# Fitting a nanobody to a response regulator

A surface that mixes charged side chains, hydrophobic patches and exposed backbone poses a chemical problem: a binder must cover the greasy parts while compensating each polar group it deprives of water. The target here, a two-component system response regulator from the Bacteroidota/Chlorobiota group, presents such a surface.

Target sequence: MKPGSRILIVDDNDDFRFMLATALQNHGYLVTEAADGEEALTKLKTTNNDMAIVDLDMPKLNGLALSKKVKDAAPDFPIIMVTGYAQFYSAAEILSVGVDAFLQKPVPMEKLLDVINRM

Starting nanobody: QVQLQESGGGLVQAGGSLRLSCAASGTIISINAMGWYRQAPGKERELVASISISGTIYYADSVKGRFTISRDNAKNTVYLQMNSLKPEDTAVYYCAVKAFTAEDVYMATRYWGQGTQVTVSS

None of these nanobodies has been made or assayed; all structures and outcomes are computed. Numbering runs sequentially along each chain, without an antibody scheme. Each trial mutates the working design, the best nanobody so far.

## Ser54Thr

Problem: What does an extra methyl group do at this CDR2 position?

Solution: It is predicted to improve binding, and the mutation is kept. Ser54 has no stable contact, whereas threonine rests against target Val97, probably burying some hydrophobic surface while retaining a hydroxyl.

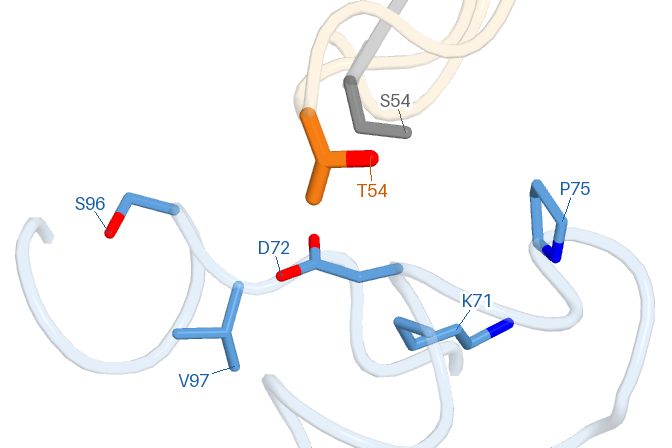
Ser54Thr, old side chain gray and new orange, with target Lys71, Asp72, Pro75, Ser96 and Val97 in blue. Only one of the repeated predictions is pictured each time, with dashes for its possible hydrogen bonds; only those that persist from model to model count as bonds in the text.

## Lys98Tyr

Problem: Can tyrosine replace this CDR3 lysine?

Solution: The swap is predicted to impair binding severely and is dropped. Lys98 forms a salt bridge with target Asp100, which neutral tyrosine cannot reproduce. That loss may be why the variant cannot be placed reliably.

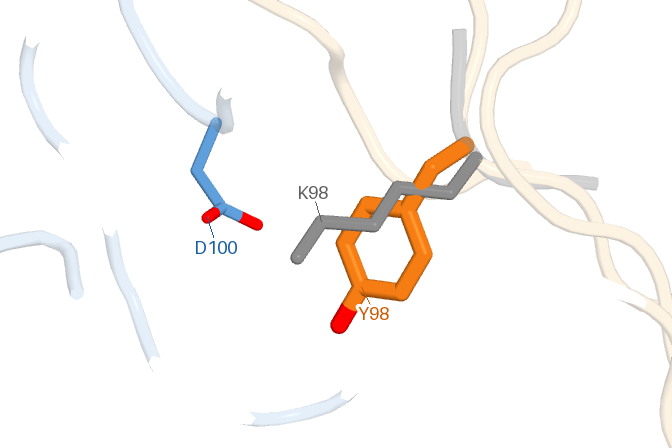
Lys98Tyr overlaid on the working design's pose, beside target Asp100.

## Thr54Lys+Lys98Asp+Asp104Pro

Problem: What follows from changing three charges across CDR2 and CDR3?

Solution: Predicted binding is greatly impaired, so the working design stands. Originally, Thr54 touches target Val97, while Lys98 and Asp104 pair with target Asp100 and Arg118. The variant has no dependable bound structure. Losing both salt bridges is a plausible cause, though the individual effects are unresolved.

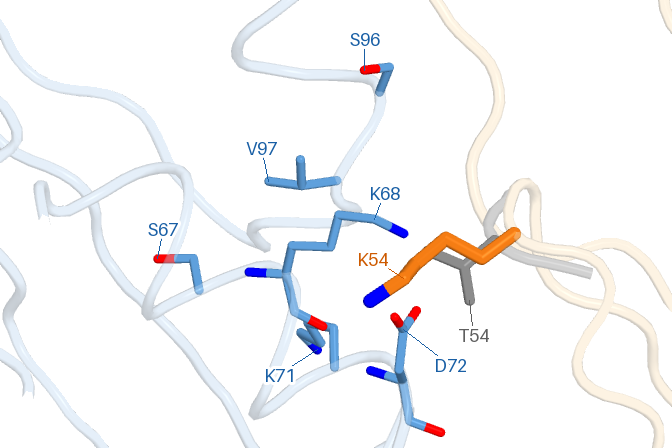
Thr54Lys overlaid on the working design's pose, near target Lys68, Lys71, Asp72 and Val97.

## Met107Trp

Problem: How does tryptophan fare in place of this CDR3 methionine?

Solution: It is predicted to impair binding sharply and is discarded. Met107 nestles among target Ala101, Val115, Arg118 and Met119. With tryptophan no convincing complex emerges, suggesting that the rigid double ring is too large.

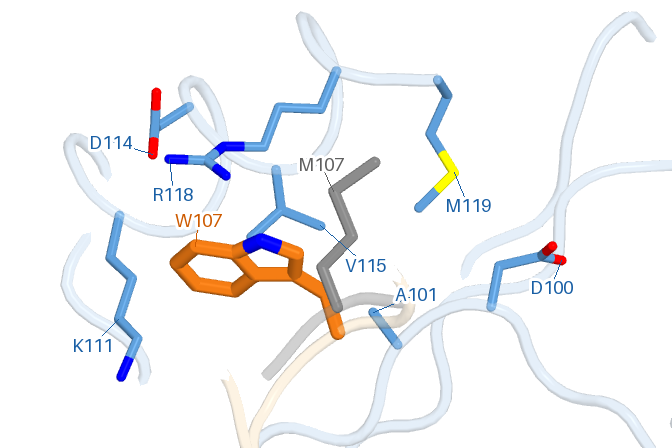
Met107Trp among target Ala101, Val115, Arg118 and Met119.

## Asn32Tyr

Problem: What happens when a CDR1 amide becomes a phenol?

Solution: A large impairment of binding is predicted, and Asn32 stays. It hydrogen-bonds to the backbone of target Gly98 and Val99. Tyrosine is probably too long to meet that loop in the same way, and the variant's placement is uncertain.

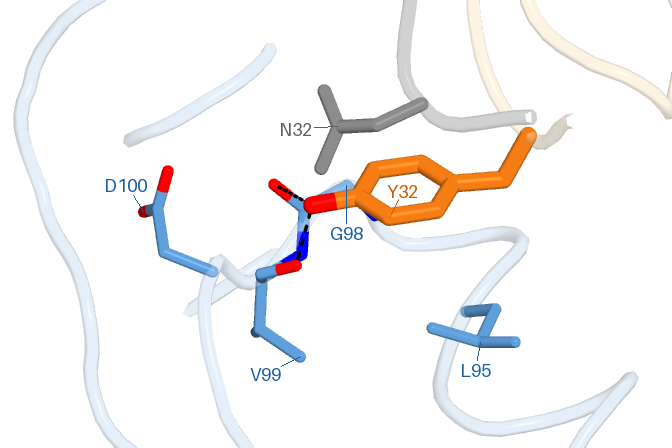
Asn32Tyr near target Leu95, Gly98, Val99 and Asp100.

## Ala33Thr+Tyr58Lys+Val105Pro

Problem: What comes of one mutation in each CDR?

Solution: Together they are predicted to improve binding, and all are carried forward. Tyr58 has no lasting contact, but Lys58 forms a salt bridge with target Asp76. Position 33 has no steady partner either way, and Pro105 gives up valine's faint touch on target Phe102. Elsewhere, Asn32 settles against target Gly98, and Thr56 gains a hydrogen bond to the backbone of target Asp72. The charge pair may help, but no mutation can be credited alone.

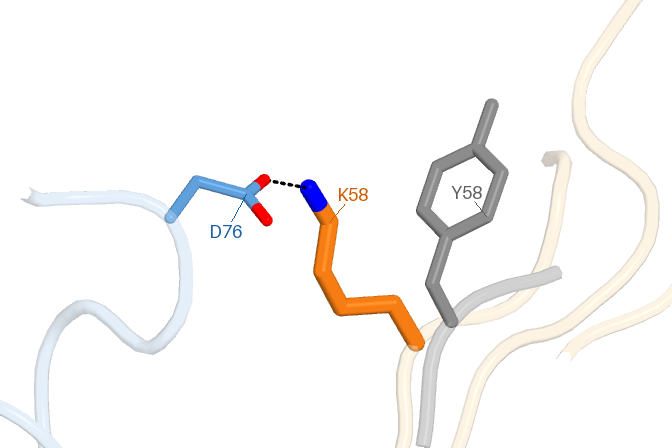
Tyr58Lys beside target Asp76.

## Thr54Asp

Problem: Does a carboxylate suit position 54 in CDR2?

Solution: It is predicted to impair binding heavily, so threonine remains. Thr54 by now hydrogen-bonds to target Asp72 as well as touching Val97. Aspartate would likely repel the first and suit the second poorly, and no reliable binding mode is found.

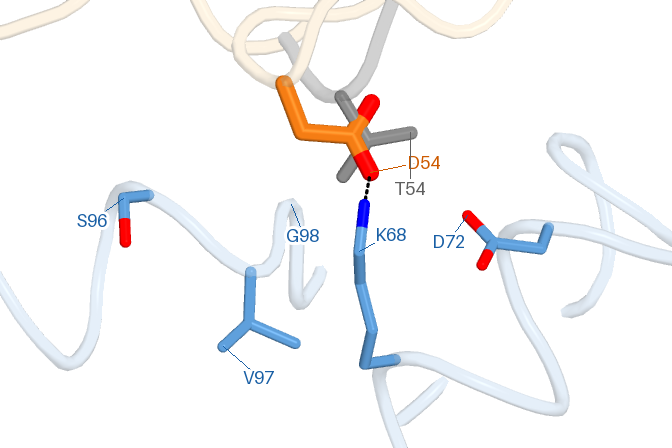
Thr54Asp near target Lys68, Asp72 and Val97.

## Phe100Arg

Problem: Can arginine stand in for this CDR3 ring?

Solution: Modelled binding is severely impaired, and the mutation is rejected. Phe100 lies against target Leu95, Asp100 and Ala101. The arginine variant finds no clear orientation, perhaps because burying a charge on this largely nonpolar patch costs more than the nearby aspartate repays.

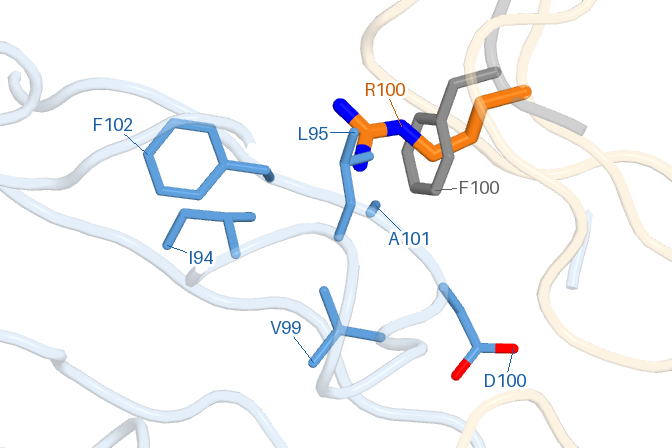
Phe100Arg with target Leu95, Asp100, Ala101 and Phe102.

## Ser30Tyr+Ser52Arg+Ile53Thr

Problem: What if two serines in CDR1 and CDR2 grow while an isoleucine shrinks?

Solution: The set is predicted to impair binding and is left behind. Tyr30 reaches target Ser96 as well as Leu95. Where serine only grazes target Pro75, Arg52 leans on it, bonds to its backbone and pairs with target Asp76, but also nears the positive target Lys71. Thr53 largely loses isoleucine's contact with target Ser96, Thr54 loses target Asp72 and Val97, and Asn32 stops packing against target Gly98. Repulsion and these losses seem to outweigh the gains.

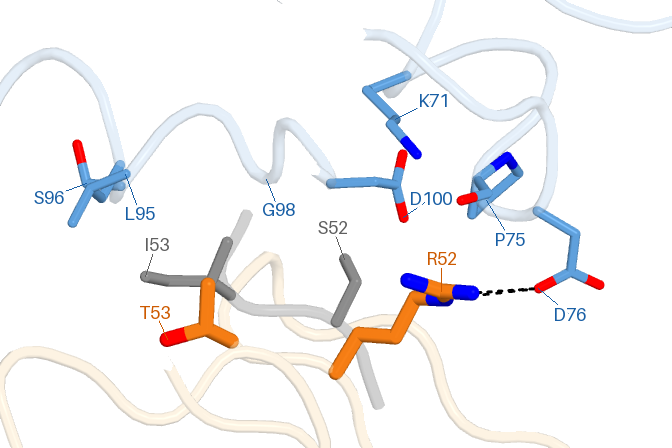
Ser52Arg+Ile53Thr with target Lys71, Pro75, Asp76 and Ser96.

## Phe100Ile

Problem: How does a branched hydrophobic side chain serve at CDR3 position 100?

Solution: It is predicted to impair binding greatly, and Phe100 is retained. Isoleucine reaches target Leu95 but loses Asp100 and Ala101. Taken with the arginine result, this suggests that the patch needs a broad, flat, nonpolar partner.

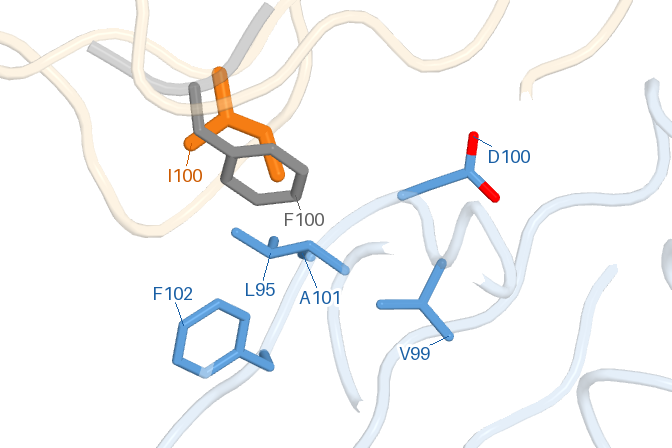
Phe100Ile with target Leu95, Asp100, Ala101 and Phe102.

## Thr56Gly

Problem: What does removing this CDR2 side chain do?

Solution: It is predicted to improve binding greatly, and Gly56 joins the working design. Threonine bonds to the backbone of target Asp72 and rests on Pro75; glycine merely brushes these and Lys71. Binder Ser50 now hydrogen-bonds to target Asp76, while Lys58 trades its salt bridge for packing against target Pro75. Glycine may let the loop seat itself more comfortably.

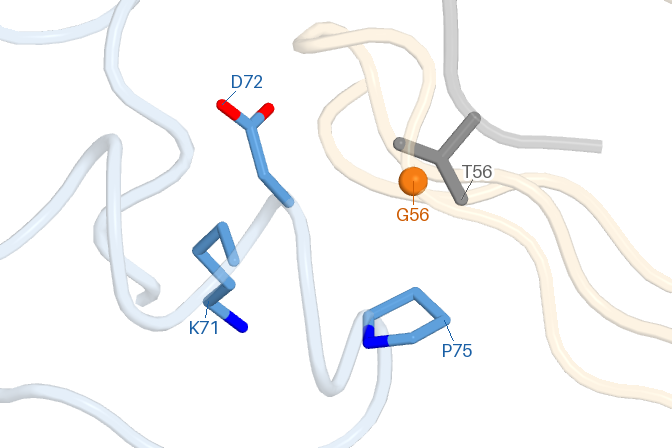
Thr56Gly beside target Lys71, Asp72 and Pro75.

## Ser30Ile+Ile51Val+Ile57Leu

Problem: How do three aliphatic replacements in CDR1 and CDR2 fare?

Solution: They are predicted to impair binding strongly, and none is kept. Ile30 adds target Ser96 to its Leu95 contact, Val51 loses a marginal touch on target Pro75, and position 57 stays peripheral. Target Asp76 switches from binder Ser50 back to Lys58. These modest shifts do not readily explain so large an effect.

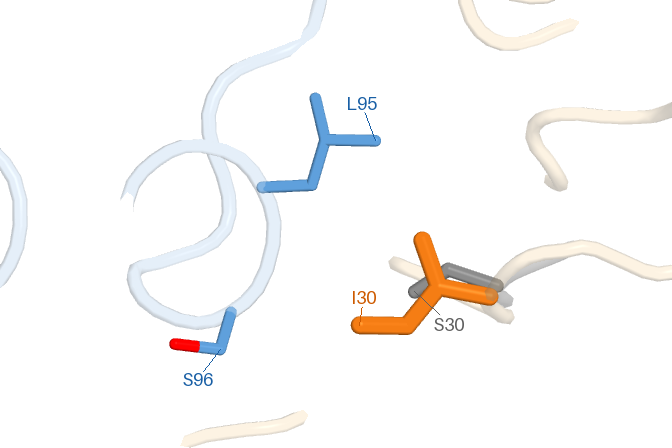
Ser30Ile beside target Leu95 and Ser96.

## Ser52Tyr+Gly56Trp+Tyr106Ile

Problem: What if CDR2 gains two aromatic residues and CDR3 loses one?

Solution: The combination is predicted to impair binding and is set aside. Tyr52 keeps serine's contact with target Pro75 and adds a hydrogen bond to Asp76. Trp56 engages target Pro75 and the Asp72 backbone. Ile106 preserves the backbone bond to target Phe102, but its packing moves to Leu103 and Lys111. Binder Ser50 and Thr54 lose their hydrogen bonds, and Lys58 leaves target Pro75 for Asp76. Crowding in CDR2 is one possible cause.

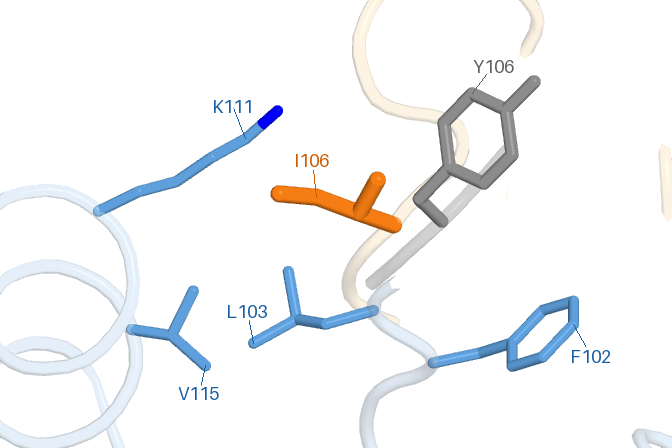
Tyr106Ile with target Phe102, Leu103, Lys111 and Val115.

## Met107Phe

Problem: Does a single ring fit at CDR3 position 107?

Solution: Predicted binding is essentially unchanged, and methionine stays. Phenylalanine keeps target Val115, Arg118 and Met119 but loses Ala101. Tryptophan's trouble therefore seems to be size or shape rather than aromaticity.

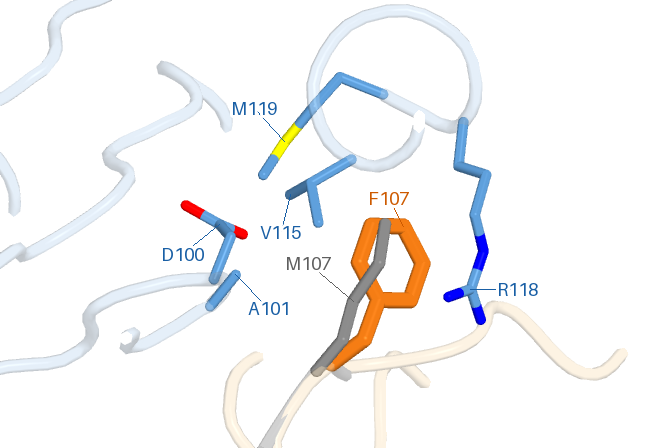
Met107Phe among target Ala101, Val115, Arg118 and Met119.

## Ile57Thr

Problem: What does a smaller, polar residue do at this CDR2 position?

Solution: Binding is predicted to stay about the same, and Ile57 remains. Both residues only skim target Asp72 and Pro75, so probably little is at stake.

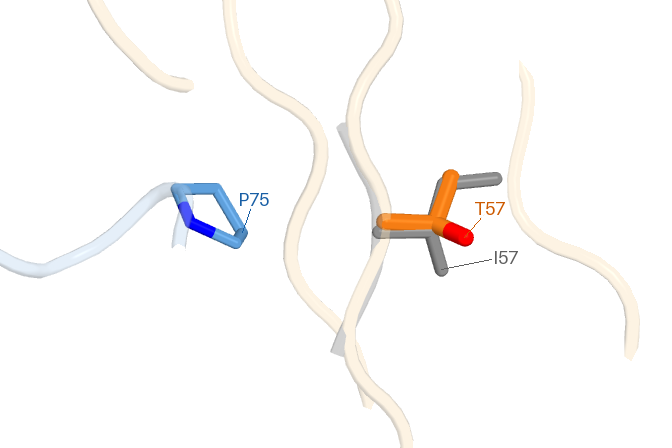
Ile57Thr near target Pro75.

## Ile57Lys+Phe100His+Ala108Tyr

Problem: How does a CDR2 lysine combine with two CDR3 mutations?

Solution: The trio is predicted to impair binding severely and is not adopted. In the working design, Ile57 is peripheral, Phe100 covers target Leu95 and Asp100 through Phe102, and Ala108 sits against target Asp100, bonded backbone to backbone. The variant yields no trustworthy complex. Earlier trials make the loss of Phe100 a suspect, but the other mutations may contribute.

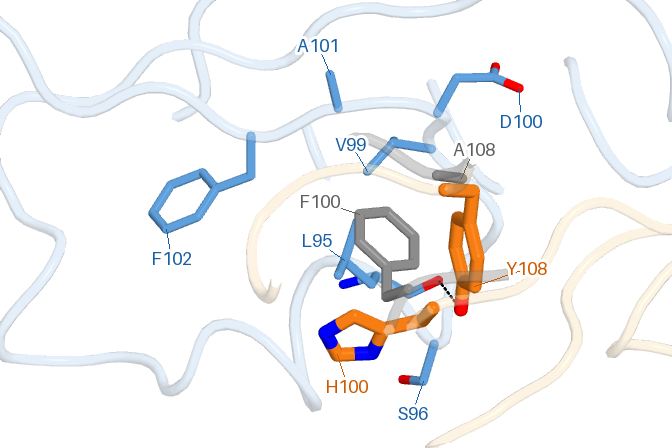
Phe100His+Ala108Tyr with target Leu95, Asp100, Ala101 and Phe102.

## What this target wants

The best design carries Ala33Thr+Ser54Thr+Thr56Gly+Tyr58Lys+Val105Pro. Its interface is modelled with confidence, and it is predicted to bind far better than the starting nanobody.

Final sequence: QVQLQESGGGLVQAGGSLRLSCAASGTIISINTMGWYRQAPGKERELVASISITGGIKYADSVKGRFTISRDNAKNTVYLQMNSLKPEDTAVYYCAVKAFTAEDPYMATRYWGQGTQVTVSS

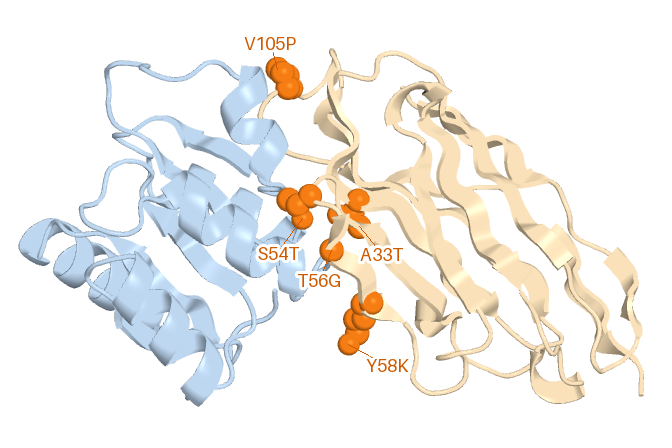
The final complex, target pale blue and binder pale orange, with side chains that differ from the start as orange spheres.

In CDR3, the predictions favor phenylalanine at 100 and methionine or phenylalanine at 107 for hydrophobic packing. Lys98 supplies a positive charge for target Asp100, and Asp104 a negative one for target Arg118, although Asp104 is never varied alone. Binder positions 106 and 108 pair with the target's backbone, as does the short amide of Asn32 in CDR1.

In CDR2, they favor compact residues: threonine at 54 to meet target Asp72 and Val97, glycine at 56, and serines at 50 and 52 facing target Asp76 and Pro75. Position 57 tolerates threonine.

The predictions argue against an acid at 54, tyrosine at 32 or 98, tryptophan at 107, and arginine or isoleucine at 100. Less certainly, they disfavor bulk at 52 and 56, where added contacts coincide with the loss of neighboring ones.